Tuning a minibinder against CopR

The target is the transcriptional activator protein CopR from Burkholderiales, possibly a single domain of it.

Target sequence: MHILLAEDDPALAESTARALRSQGWVVDHTPRGEPVPTSVKTDPYDLLILDIGLIGIDGFETLRRVREQGSTLPVLMLTARDAIEDRVHGLEMGADDYLVKRSRWPS

Starting binder: QKIIYLKLFPKDKGGKEAPIPMEIDDKSVEIDKKNLSELLGDDFDEDDFELDIDPENESFEEIYLKAIIFMVKFVETYKKYLKKLKQ

All structures and outcomes here are computed, so rankings reflect predicted interfaces and not measured affinities.

What do K7M and K73Q do to the starting binder? K7, in its first strand, pairs backbones with target M77, while K73, in its second helix, rests on target W25. The variant ranks higher and becomes the reference, the design that further substitutions build on and are compared with. Both contacts persist, and M7 adds packing against target T79 and I84, a surface that may suit an uncharged chain.

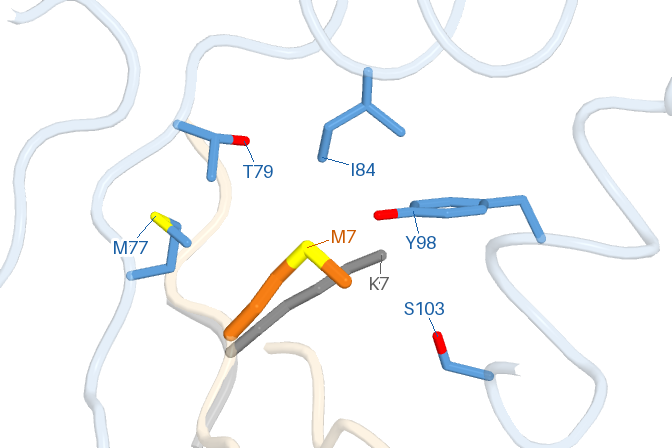
K7M near target M77, T79 and I84, with the old side chain gray, the new one orange and target residues blue. Dashes in these pictures mark polar contacts in a single prediction; only those that persist from model to model count as bonds in the text.

How do L8R, Y64M and K79L fare? L8 grazes target V75 and L76, Y64 packs against target L12, and K79 forms a salt bridge with target D46. The set is predicted to impair binding and is dropped. R8 makes only glancing contact and M64 still meets L12. L79 touches D46 but cannot pair with its charge, one possible cost.

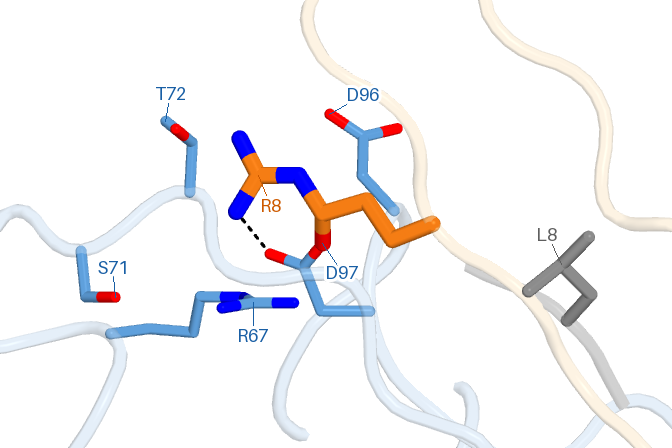
L8R near target R67 and T72, with the old binder overlaid on the new pose.

What about L6H, F9Y and I69Y? On the target, L6 touches L78, F9 packs against L63 and M77, and I69 covers A19, Q23 and W25. This variant ranks lower. Y69 reaches target L20 and W25, but H6 and Y9 largely disengage and the strand loses backbone bonds to the target. More polar groups may fit these greasy sites poorly.

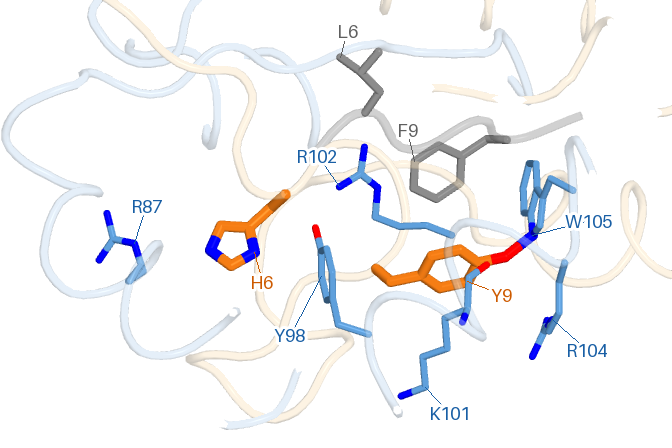
F9Y and L6H near target Y98 and R104, with the old binder overlaid on the new pose.

Can the helix take V75F and K79I? Binder V75 lies against target L47 and P74, and K79 pairs with target D46. Predicted binding suffers. F75 finds the same partners as valine, while I79 has no stable contact. Both hydrophobic replacements for K79 give up the salt bridge, which suggests the charge is useful, though neither is tested alone.

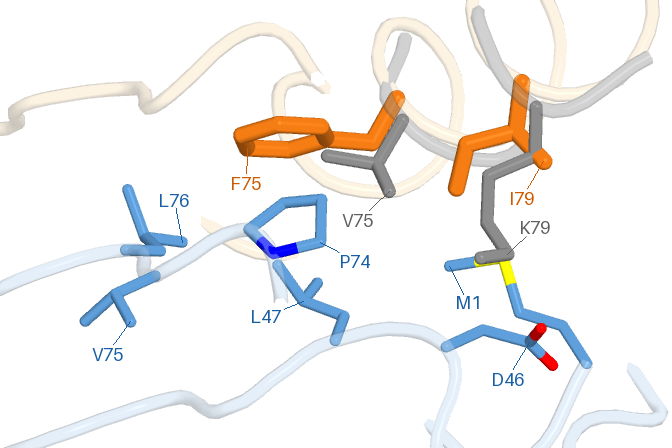
V75F and K79I near target D46, L47 and P74.

Do I3Q, M7Y and L8F make a difference? I3 and M7 pair backbones with target R81 and M77 and add side-chain packing, while L8 only brushes the target. The ranking is essentially unchanged, so the reference stays. Both backbone pairings survive, and F8's new contact with target P74 may offset packing lost at target R81 and I84.

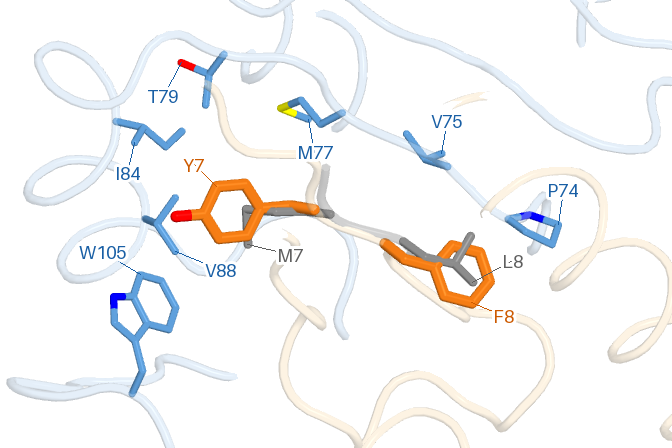
M7Y and L8F near target P74, M77 and T79.

What happens with F9N, Y64R and L65N? F9 packs against target L63 and M77 and bonds through its backbone to target R67 and V75. Y64 touches target L12, and L65 covers target S15, T16 and A19. The variant ranks higher and becomes the reference. R64 and N65 keep some packing and hydrogen-bond to T16 and S15 respectively, so polar side chains plausibly suit these hydroxyls. N9 makes little contact, but the strand slides by two residues and M7 inherits F9's site.

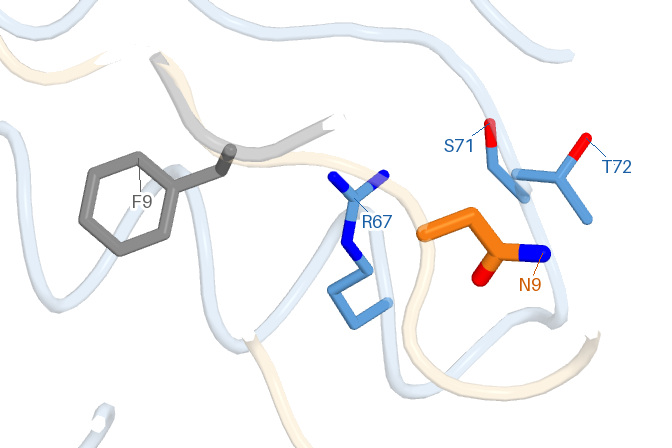
F9N near target R67 and T72, with the old binder overlaid on the new pose.

How does this reference respond to L6A, N9K and P21T? L6 now packs against target L76, N9 skims target R67 and T72, and P21 has no stable contact. The result ranks lower. A6 pairs backbones with target M77, K9 and T21 find no partner, and binder M7 loses its packing against target L63 and M77. Alanine may be too small to hold the strand in place.

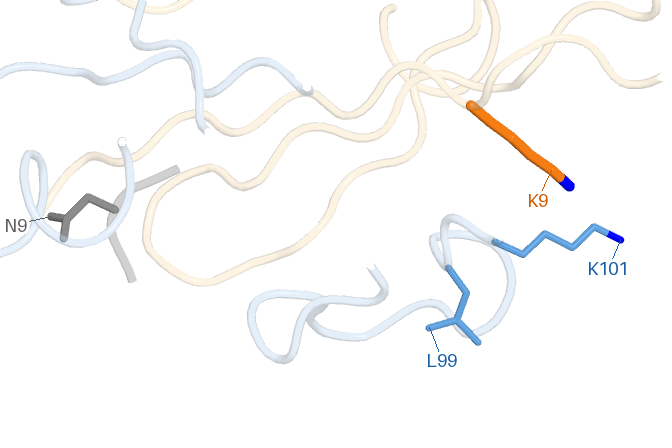
N9K near target L99 and K101, with the old binder overlaid on the new pose.

What follows from M7K, N9P and K11Y? M7 nestles against target L63, V75 and M77, whereas N9 and K11 contribute little. The variant ranks far lower, and no reliable complex emerges. Lysine was tolerated at this position initially, but would now bring a charge into a hydrophobic site. Proline could also disrupt strand pairing, since it lacks a backbone NH.

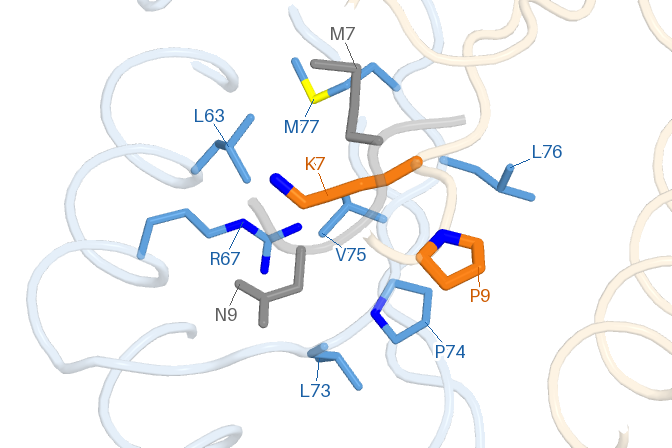
M7K and N9P near target L63, V75 and M77, with the variant overlaid on the earlier pose.

Is there room for Y5F, L8Y and Q73V? Y5 pairs with target M77 and packs against target T79 and V88, L8 touches target P74, and Q73 rests on target W25. The combination is predicted to impair binding. V73 keeps W25, but the strand slips: F5 meets target L76 and L78, and Y8 takes over M7's site. The contacts offer no clear reason why this is less favorable.

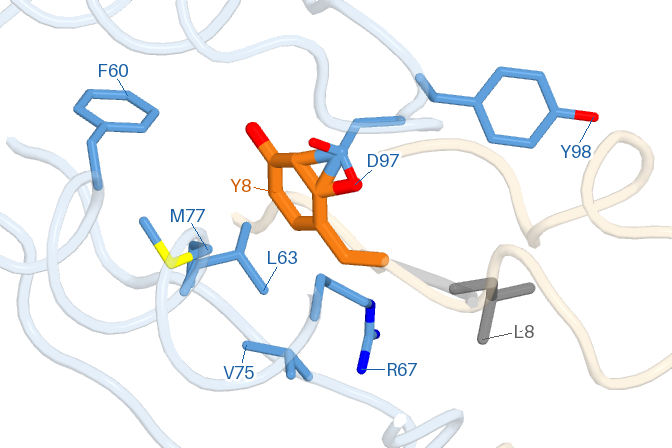
L8Y near target L63, R67 and M77.

What do I4K and I68V bring? Binder I4 packs against target L76 and L78, and binder I68 also meets L78. The ranking falls sharply, with no dependable pose. Adding a charge and trimming a side chain at the same leucine patch probably undermines the hydrophobic center of the interface.

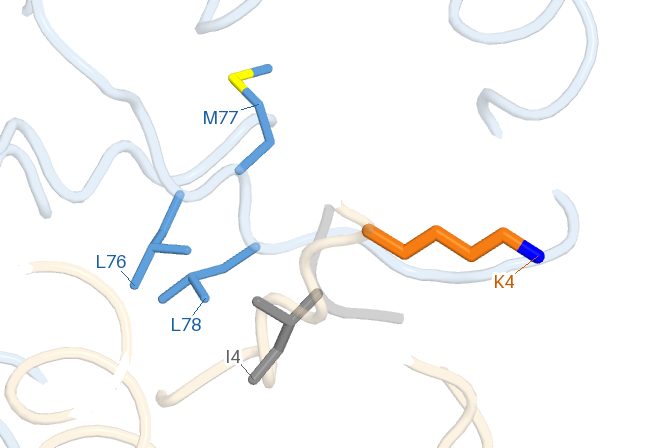
I4K near target L76 and L78, with the variant overlaid on the earlier pose.

How about Y5T with E76N? Y5's ring lies against target T79 and V88, and E76 touches target M1. This pair ranks lower. N76 keeps M1 and T5 keeps the backbone bond to target M77, but the ring's packing is gone, which may matter in this alignment of the strand.

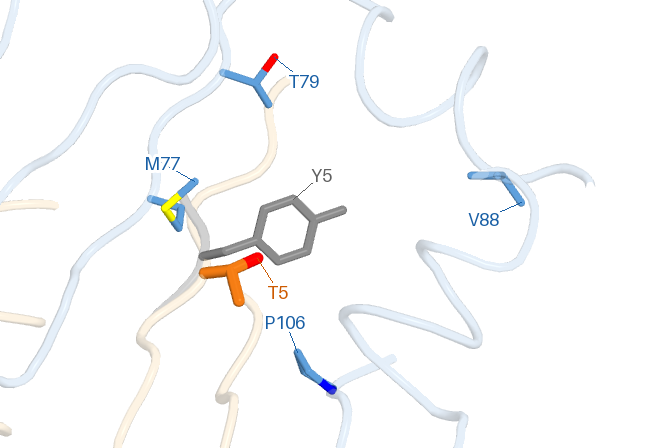
Y5T near target M77, T79 and V88.

What is the effect of L6H and I69F? L6 sits on target L76, and I69 on target A19, Q23 and W25. The prediction is much poorer and gives no trustworthy pose. Histidine at 6 and an aromatic at 69 have now lost together twice. Both sites may prefer aliphatic side chains, but their effects cannot be separated.

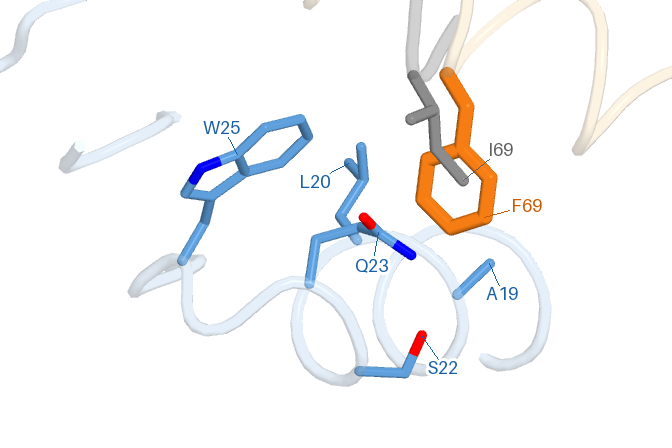
I69F near target A19, Q23 and W25.

Where do Y5E, P10V and A67G lead? Y5 contacts target M77, T79 and V88, while P10 and A67 have no stable target partners. The variant is predicted to improve binding and becomes the reference. The strand slides back, pairing E5 with target T79 and M7 with target M77. V10 packs against target P74, and G67 makes no contact. Valine suits an extended backbone better than proline and may favor this alignment, making the tyrosine dispensable.

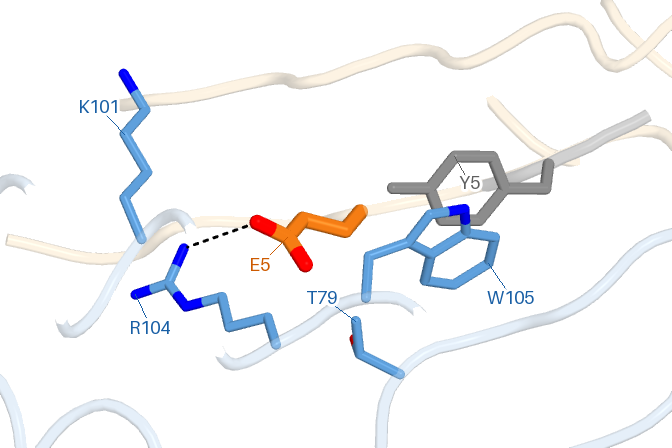
Y5E near target T79, K101 and R104, with the old binder overlaid on the new pose.

What comes of K11Y, P21S and E23I? K11 packs against target T72 and R67, despite sharing the arginine's charge. P21 has no stable contact, and E23 grazes target R104. The variant ranks lower. Y11 moves to target R81 and R87, S21 and I23 contribute little, and binder E5 and M7 lose their backbone pairings. That rearrangement likely outweighs any relief of charge repulsion.

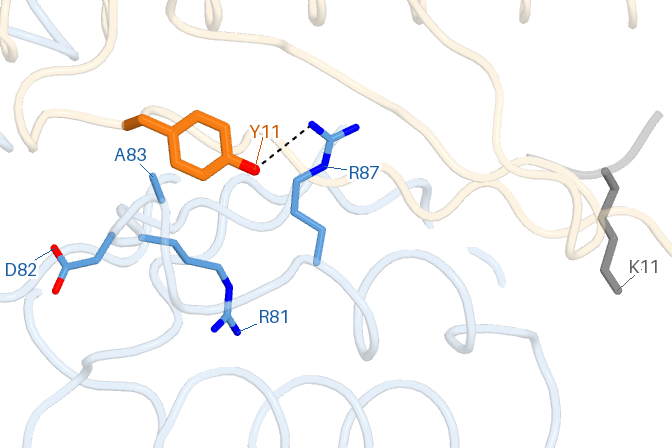
K11Y near target R81 and R87, with the old binder overlaid on the new pose.

How do K2F and V72A compare? K2 has no stable contact, and V72 packs against target W25 and L47. The pair ranks higher and is adopted as the reference. F2 only brushes target R81 and D82, and A72 keeps W25. Binder I68 gains contact with target T16, and Q73 hydrogen-bonds to target Q23, so the smaller alanine may let the helix settle more comfortably.

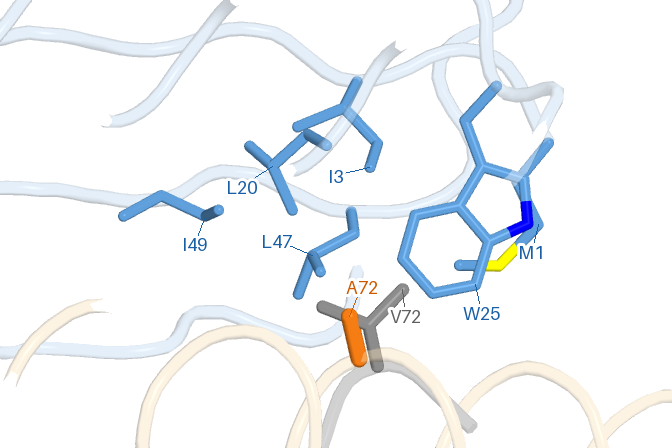
V72A near target W25 and L47.

What happens under E5L, L6W and E17D? E5 pairs backbones with target T79, L6 packs against target L76, and E17 forms a salt bridge with target R67. Predicted binding is greatly impaired. The strand shifts, putting L5 on target L78 and W6 against target M77, T79 and Y98. D17 ends up near the like-charged target D96. Lost strand pairings and the lost salt bridge are both plausible causes.

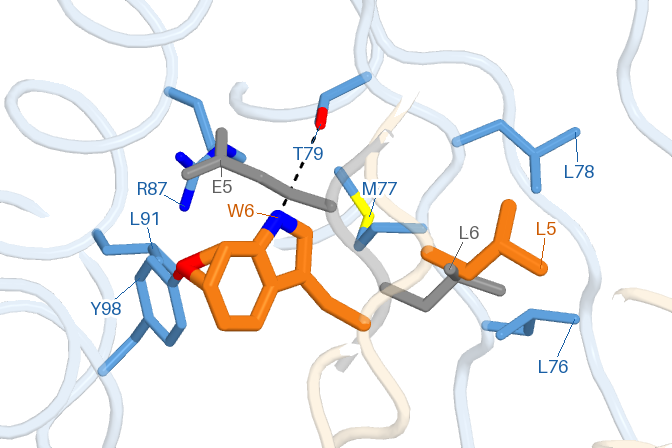
L6W and E5L near target M77, L78, T79 and Y98.

Do A18K and D45N matter? Both positions are in binder loops with no stable target contact. The variant ranks about level, and the reference is kept. Neither new side chain engages the target, which probably explains the tie, although binder N9 and V10 lose some packing.

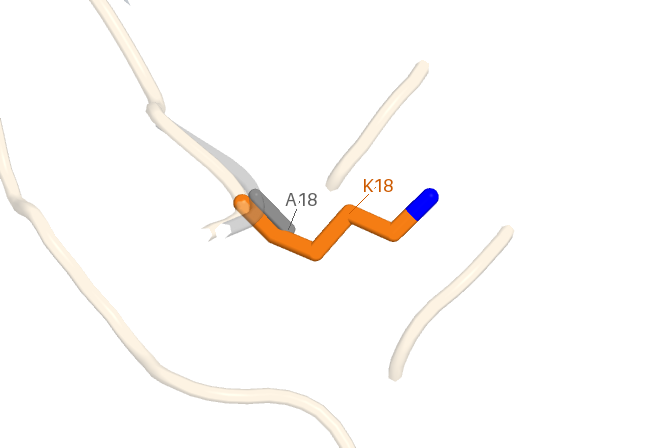
A18K, with no target residue close enough to draw.

What about Q1N and P21T? Q1 just grazes target D82, and P21 does the same to target W105. The variant ranks far lower. N1 pairs with target R81, T21 makes no contact, and the strand slides by two residues. These contacts hardly explain so large a drop. Every variant replacing P21 has lost, so it may support the binder's fold, though it is never changed alone.

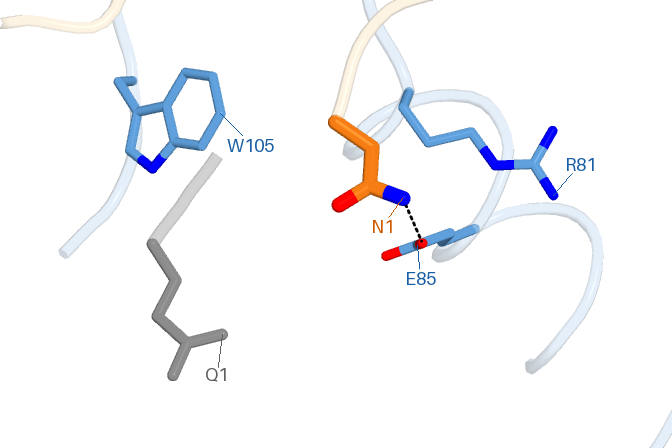
Q1N near target R81 and W105, with the old binder overlaid on the new pose.

The best design carries K2F, Y5E, K7M, F9N, P10V, Y64R, L65N, A67G, V72A and K73Q. It ranks far above the start, with a confidently predicted interface.

Final binder: QFIIELMLNVKDKGGKEAPIPMEIDDKSVEIDKKNLSELLGDDFDEDDFELDIDPENESFEEIRNKGIIFMAQFVETYKKYLKKLKQ

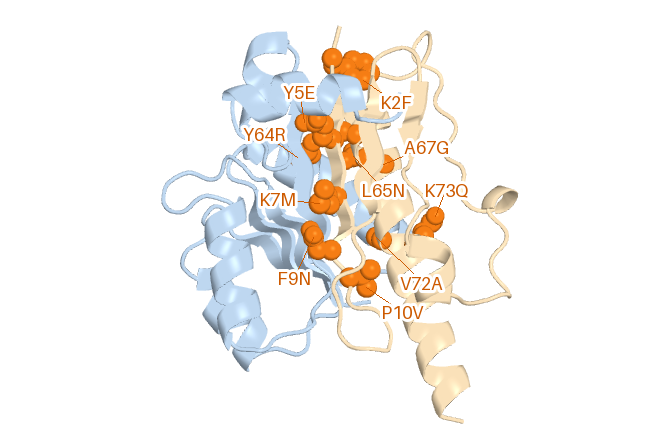
The final complex, with the target pale blue, the binder pale orange and side chains that differ from the start as orange spheres.

The predictions favor a binder that lays a strand along CopR and a helix beside it. Binder positions 3, 5, 7 and 9 pair backbones with target R81, T79, M77 and V75. Hydrophobic side chains fill the center: binder L6, L8, I68 and M71 meet target L76, with I68 also on L78, while binder V10 and V75 cover target P74.

Along the helix, the favored pattern is aliphatic I69 against target A19, small A72 against target W25, and polar groups around them. Binder R64 pairs with target E7 and T16, N65 with target S15 and T16, and Q73 with target Q23. At the edges, the models favor keeping binder E17 near target R67 and binder K79 near target D46.

Since substitutions always came in groups, the cautions are inferences too. The predictions argue against putting charge into the hydrophobic patches, placing proline in the pairing strand or aromatics at 69, and replacing binder L6 or P21. The strand slides easily, so each substitution there needs judging against the whole predicted pose.